The target is prefoldin subunit beta from an unclassified Methanosphaera, part of a chaperone that captures unfolded proteins. The site is a helical face where a small hydrophobic patch lies between acidic side chains at one end and basic ones at the other.

Target sequence: MDMPQNVQEQLNQFQQVQQQAQSIAMQKQTVTLQINEAKKALDELSKTDDDRDVYRTSGPLLIKTTKADSESELKDNIEMLEIRQKTIEKQEKRIASRLEELQESLQSAMNQMQQ

Starting nanobody (VHH): QVQLQESGGGLVQAGGSLRLSCAASERSLNDYIFGWFRQGPGKEREFAAAIIVLVDATYYADSVKGRFTISRDNDKNTVYLQMNSLKPDDTAVYYCAAQPLSQLTSLRRPSGYDYWGQGTQVTVSS

Structure prediction before any mutation:
């Protein structure tokens, strides 16, 4: 019984939001890597001769396709990944603001315990 | 469950402008992606524009880029499509559509969108 119950609640909330911040940072890193890999693949494909055989996987099958279709698919995938990146960055900012609020509330509550 | 209602269609001369509105029943537009699709006579429904409200990101079909602008008013729960420099080829029924941002599967395909309005006719005369 060393802490008031409202201080313990704020500490628990702070720890929960901190775990959320770590999770979103990991998601951001993953999406950033996926975007970079897809852009590199698109760049390498753009340097490939138009007549080179291009293949995609479809379950157990390897299906011949074209350079043009592959570039279109990569561009679509990059667009989708960039949307995810933007939404993750917005969520990251909201979580960071929440952490600042909880830190200030916790500091204020801790200061009031010093009487 | 989002309900969508388009308005603002009509007859306009080539080179003219028209503004479509899409009123949404949902109070928070931030959770959704809104798209405008159009279906011309004898054609399949095709993508025109989309907006991701949370991050204010907009996307356009090549055929309308530079002429159409998608926007929103969160206070009115409304999405807009400003159409400038209209051509006869823009004649179509225009549909407002929505999909949850958390469940994004396709931005530009009709199959990615779960909720649809009933459409508004736009006719561009020469």

All structures and binding outcomes here are computed, and none has been tested by experiment. Numbering runs sequentially along each chain rather than by an antibody scheme.

At the start, the binder surrounds target Ile83 with Ile52 and Tyr59 of CDR2 and Leu104 and Leu107 of CDR3, while its Arg108 pairs with target Glu79. Each trial modifies the reference, meaning the best design so far, and is compared with it.

Trial 1 combines Val55→Met and Tyr59→Asn in CDR2 with Thr105→His in CDR3, and predicted binding is much weaker. In the reference, Val55 rests against target Lys86, Tyr59 covers Glu79 and Ile83, and Thr105 grazes Met80. The variant cannot be placed reliably, so the damage cannot be traced to one change.

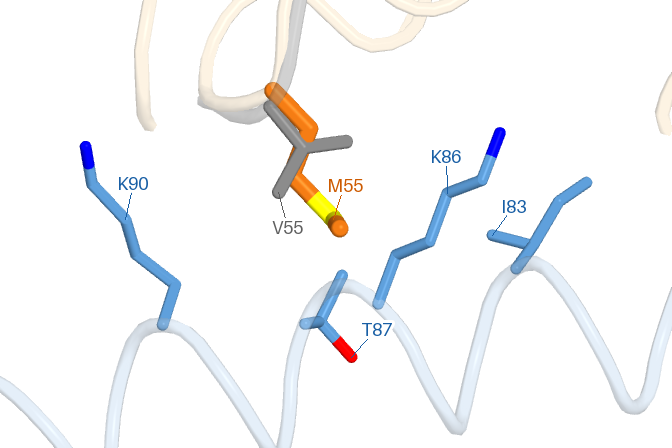
Val55→Met is overlaid on the reference pose near target Ile83, Lys86, Thr87 and Lys90, with the old side chain gray, the new one orange and target residues blue. Here and below, any dashes link polar atoms that lie close in one sampled model; the discussion ignores those that don't recur across predictions.

In trial 2, Leu104→Val with Thr105→Met is disfavored by the calculation. Leu104 normally lies across target Met80 and Ile83. A shorter valine may not reach that patch, though there is no dependable pose to check this against.

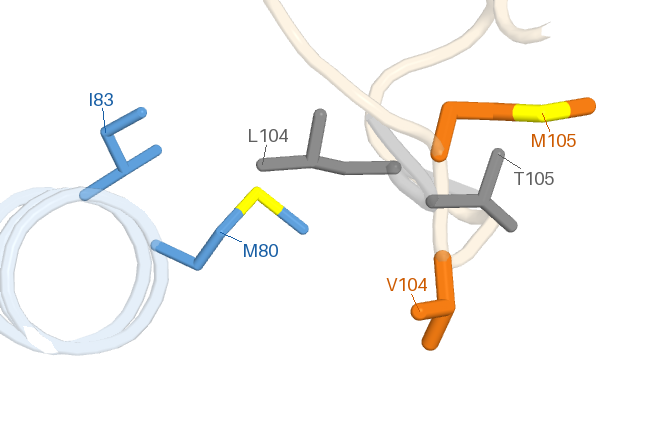
Leu104→Val and Thr105→Met are overlaid on the reference pose beside target Met80 and Ile83.

Trial 3 makes Leu101→Tyr, Leu104→Phe and Arg108→His, all in CDR3, and comes out far behind in the prediction. No trustworthy complex emerges. Histidine probably cannot keep the salt bridge to target Glu79, and two new rings may crowd the helix, where Leu101 only brushes Ile83 and Thr87.

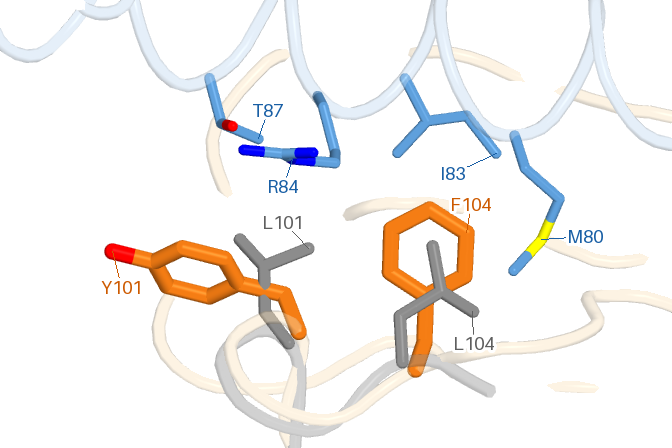
Leu104→Phe and Leu101→Tyr are shown on the reference pose with target Met80, Ile83, Arg84 and Thr87.

With Tyr59→Arg alone in trial 4, predicted affinity is higher. Arginine gives up the tyrosine's contact with target Ile83 but stays against Glu79 and forms a salt bridge to it, which plausibly outweighs the like charge of nearby Lys86. Binder Leu54 and Val55 also reach target Thr87, and Arg108 settles against Glu79. This becomes the reference.

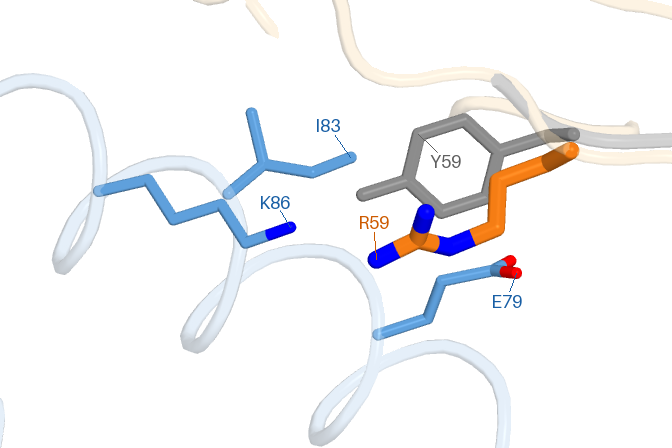
Tyr59→Arg is shown with target Glu79, Ile83 and Lys86.

Trial 5, with Val55→Ala, Leu101→Ile and Arg108→Pro, badly underperforms in silico. The nanobody shifts to another pose, where the three new residues meet target Phe14, Leu11 and Gln115, respectively. Losing the Arg108 salt bridge and trimming Val55, which touches target Lys86, Thr87 and Lys90, may leave too little to hold the original site.

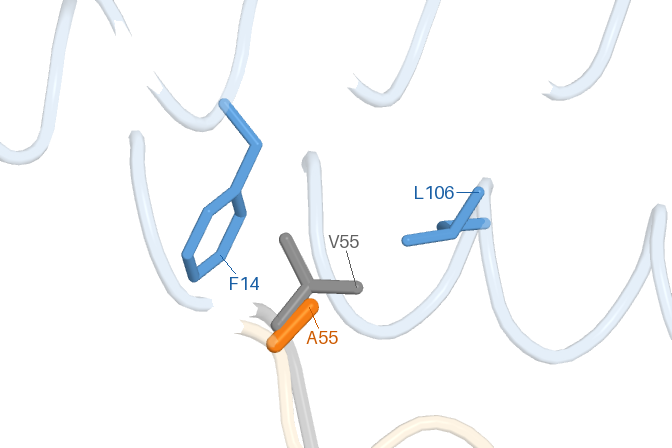
Val55→Ala is shown near target Phe14 and Leu106, with the reference superposed on the variant's pose.

Trial 6 makes only Leu107→Glu, and predicted binding is far weaker. The leucine lies against target Glu79 and Ile83, whereas the variant has no credible placement. A carboxylate here would likely repel Glu79 and cover Ile83 poorly.

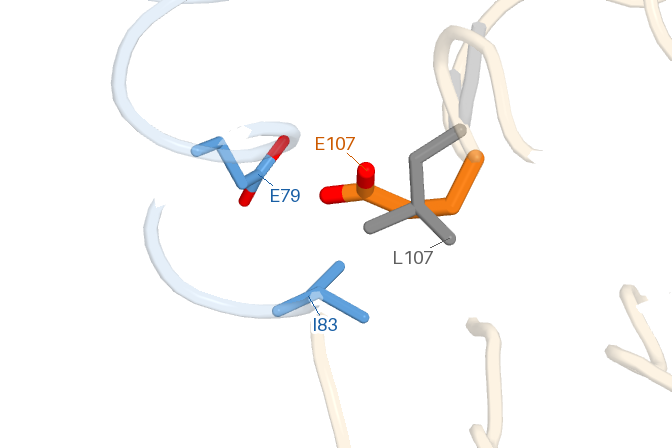
Leu107→Glu is overlaid on the reference pose beside target Glu79 and Ile83.

In trial 7, Ile52→Lys, Leu107→Met and Arg108→Thr come out behind in the prediction. The original residues engage target Ile83 and Glu79. In the variant's altered pose, Lys52 hydrogen-bonds to target Gln103 and the other two find no lasting partner. Putting a charge by Ile83 while removing a salt bridge could explain the move.

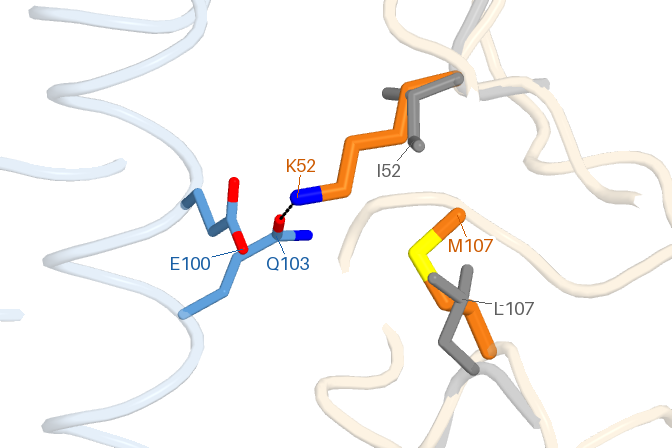
Ile52→Lys and Leu107→Met appear with target Glu100 and Gln103, the reference superposed on the variant's pose.

Trial 8 brings Ser28→Thr, Leu54→Phe and the reversion Arg59→Tyr, and is favored by the calculation. Phe54 in CDR2 keeps the leucine's contacts with target Thr87 and Lys90, including a backbone hydrogen bond to the lysine, and extends to Gln91 and Arg94. Tyr59 trades the salt bridge for renewed contact with Ile83, and Thr28 in CDR1 stays off the interface.

Binder Val55 loses target Thr87 and Lys90, and Leu101 also loses Thr87. The broad Phe54 ring lying along long polar side chains is a plausible source of the gain, but it is not tested alone. All three changes carry forward.

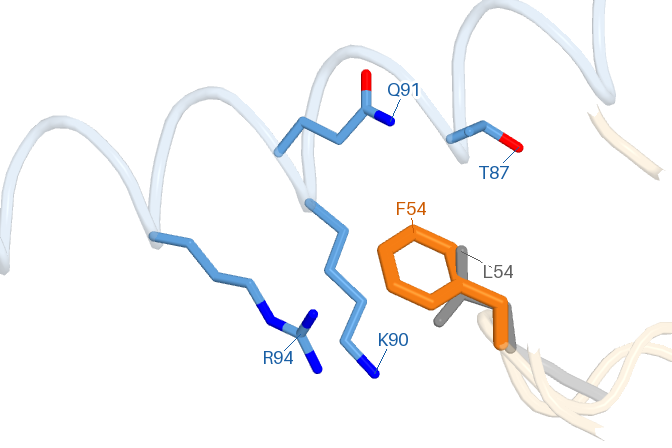
Leu54→Phe is shown with target Thr87, Lys90, Gln91 and Arg94.

Ile52→Val and Ala57→Leu, paired in trial 9, outperform the reference in silico. Val52 still touches target Ile83, while Leu57 lies against Lys86, which alanine hardly reaches, and Val55 regains Lys90. Better coverage of the lysines' hydrocarbon stems by CDR2 may be the reason. Both changes enter the reference.

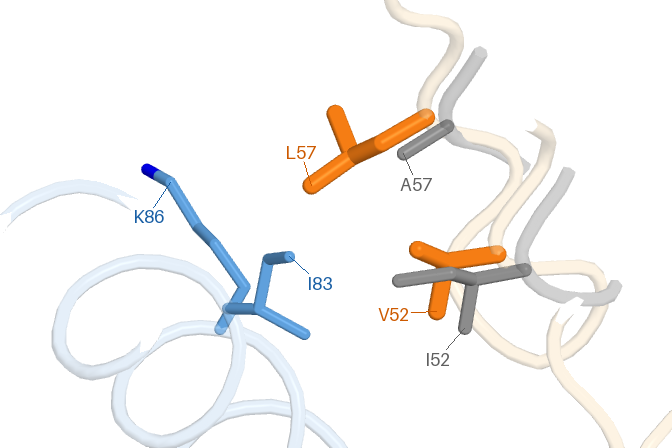
Ile52→Val and Ala57→Leu are shown with target Ile83 and Lys86.

Trial 10, Ser106→Asn in CDR3, leaves predicted affinity essentially unchanged. Serine skims target Met80, and asparagine hydrogen-bonds to Asp76. Such a bond at the rim may only replace one to water. The reference keeps serine.

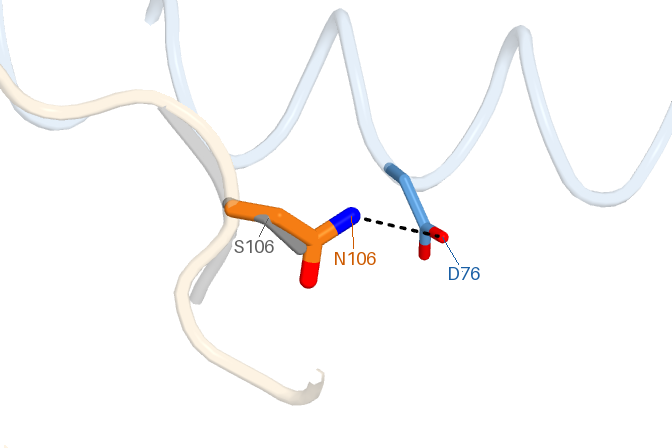
Ser106→Asn is shown with target Asp76.

With Leu107→Lys in trial 11, predicted binding is weaker. Lysine stays against target Glu79 and adds a salt bridge to it, but lets go of Ile83. The nonpolar contact appears to be worth more here than the ion pair.

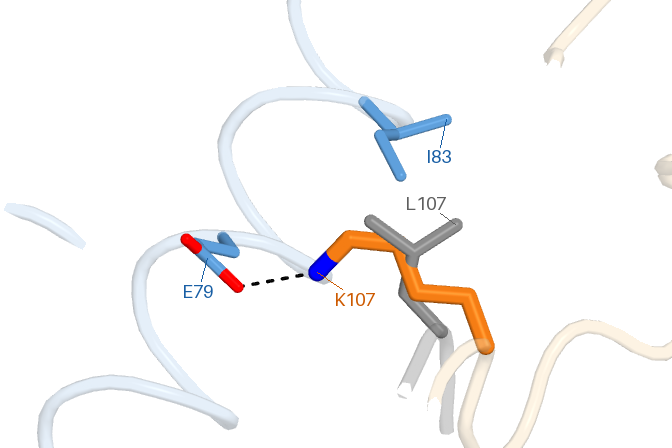
Leu107→Lys is shown with target Glu79 and Ile83.

Trial 12 combines Val52→Ser, Phe54→Leu and Val55→Ile, and is strongly disfavored by the calculation. Ser52 loses target Ile83, and Leu54 retains only Lys90, without the backbone hydrogen bond. Ile55 keeps Lys86 and exchanges Lys90 for Ile83, apparently too little to compensate.

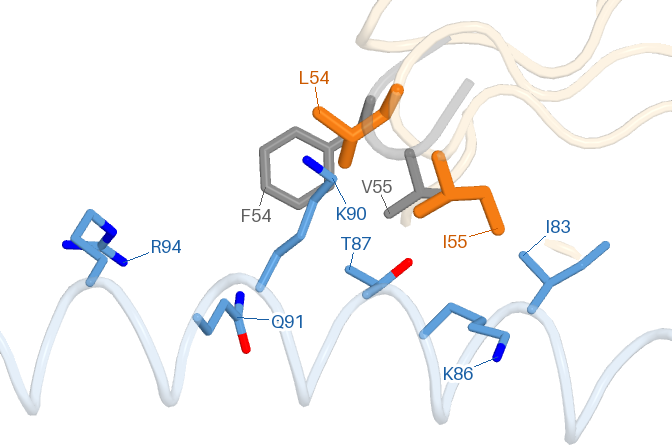
Phe54→Leu and Val55→Ile are shown with target Ile83, Lys86, Thr87, Lys90, Gln91 and Arg94.

For Phe54→Gly with Asp56→Gly in trial 13, predicted affinity is lower. Gly54 keeps the backbone bond to target Lys90 but none of the ring's contacts, and position 56 has no stable partner either way. Binder Leu57 picks up Ile83, but Val55 loses Lys90 and Leu104 loses its backbone hydrogen bond to target Arg84. The missing ring and a floppier loop could both contribute.

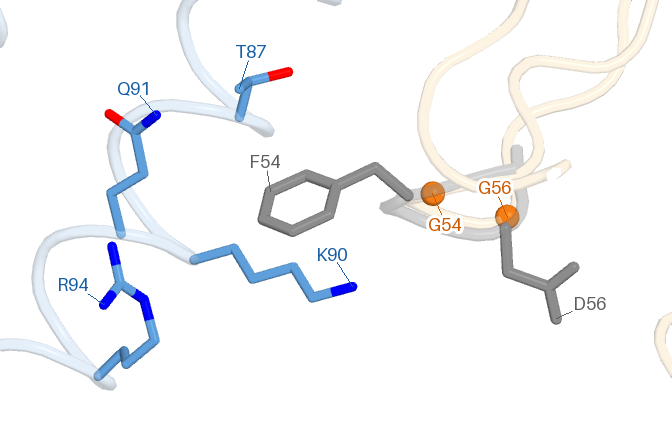
Phe54→Gly and Asp56→Gly are shown with target Thr87, Lys90, Gln91 and Arg94.

Trial 14 pairs Tyr59→Asn with Leu107→Phe and falls far behind in the prediction. Asn59 hydrogen-bonds to target Glu79 but no longer covers it or Ile83, while Phe107 touches both, as leucine does. The lost tyrosine ring is the more visible cost, although phenylalanine may also fit less well.

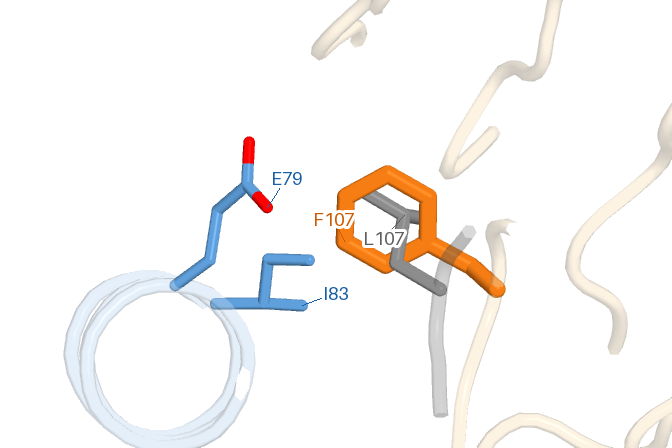
Leu107→Phe is shown with target Glu79 and Ile83.

In trial 15, Tyr59→Trp, Leu101→Met and Thr105→Ser underperform by a wide margin in silico. Trp59 keeps target Ile83 and hydrogen-bonds to Glu79, Met101 reaches Thr87, and position 105 remains marginal at Met80. The cost may be indirect: binder Leu104 now leans on target Arg84, losing its backbone bond to that residue and its contact with Ile83.

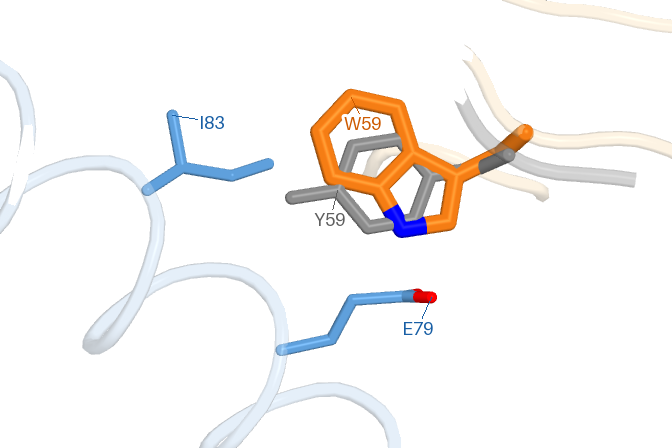
Tyr59→Trp is shown with target Glu79 and Ile83.

Trial 16 makes Tyr59→Asn, Leu104→Phe and Ser106→Ala, and predicted affinity is much lower. Asn59 again offers only a hydrogen bond to target Glu79. Phe104 keeps Met80 and Ile83 but not the Arg84 bond, and Ala106 sits clear of the target. Binder Leu107 also leaves Glu79 and Ile83, and Val55 leaves Lys90, suggesting a general loosening.

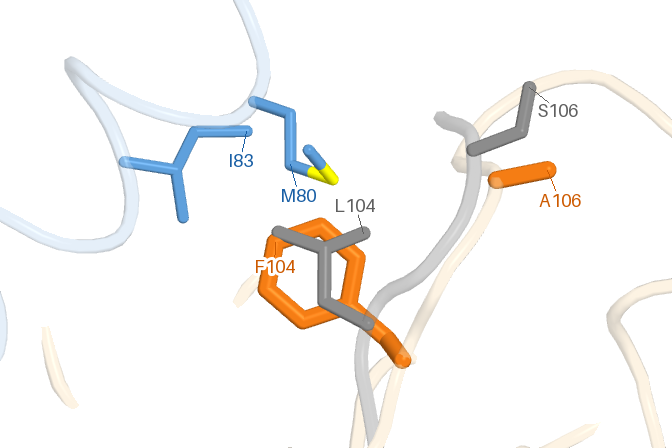
Leu104→Phe and Ser106→Ala are shown with target Met80 and Ile83.

The best design is that of trial 9, which differs from the start by Ser28→Thr, Ile52→Val, Leu54→Phe and Ala57→Leu. Its predicted binding is much stronger than the starting nanobody's, though the modelled interface is only moderately confident.

Final sequence: QVQLQESGGGLVQAGGSLRLSCAASERTLNDYIFGWFRQGPGKEREFAAAIVVFVDLTYYADSVKGRFTISRDNDKNTVYLQMNSLKPDDTAVYYCAAQPLSQLTSLRRPSGYDYWGQGTQVTVSS

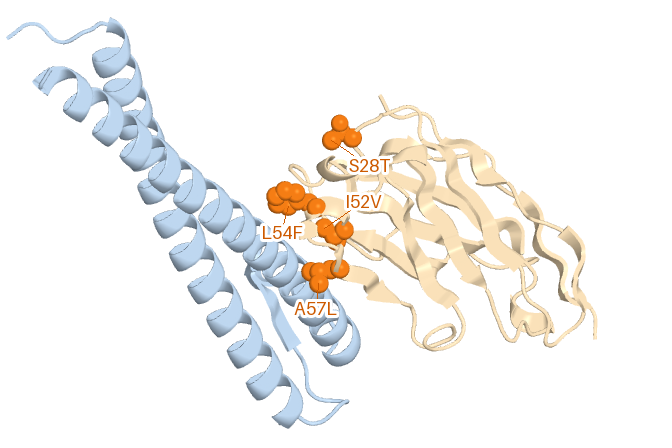
The final complex is shown with the target pale blue, the binder pale orange and side chains that differ from the start as orange spheres.

The predictions favor a binder that encloses target Ile83 and Met80 with largely nonpolar side chains: a compact aliphatic at 52, leucines at 104 and 107, and tyrosine at 59, where arginine paired with Glu79 is also favored in the starting background. Further along the helix, they favor Val55 and Leu57 against the target's lysines and Phe54 spanning Thr87 to Arg94. At the acidic end, the best design pairs its Arg108 and Arg109 with target Glu79 and Asp76, respectively.

The clearest thing to avoid is a charge of either sign at binder position 107. With less certainty, since these changes come in combinations, the predictions also disfavor polar residues at 52, removal of the ring at 54, asparagine or tryptophan at 59, and replacement of Leu104 or Arg108.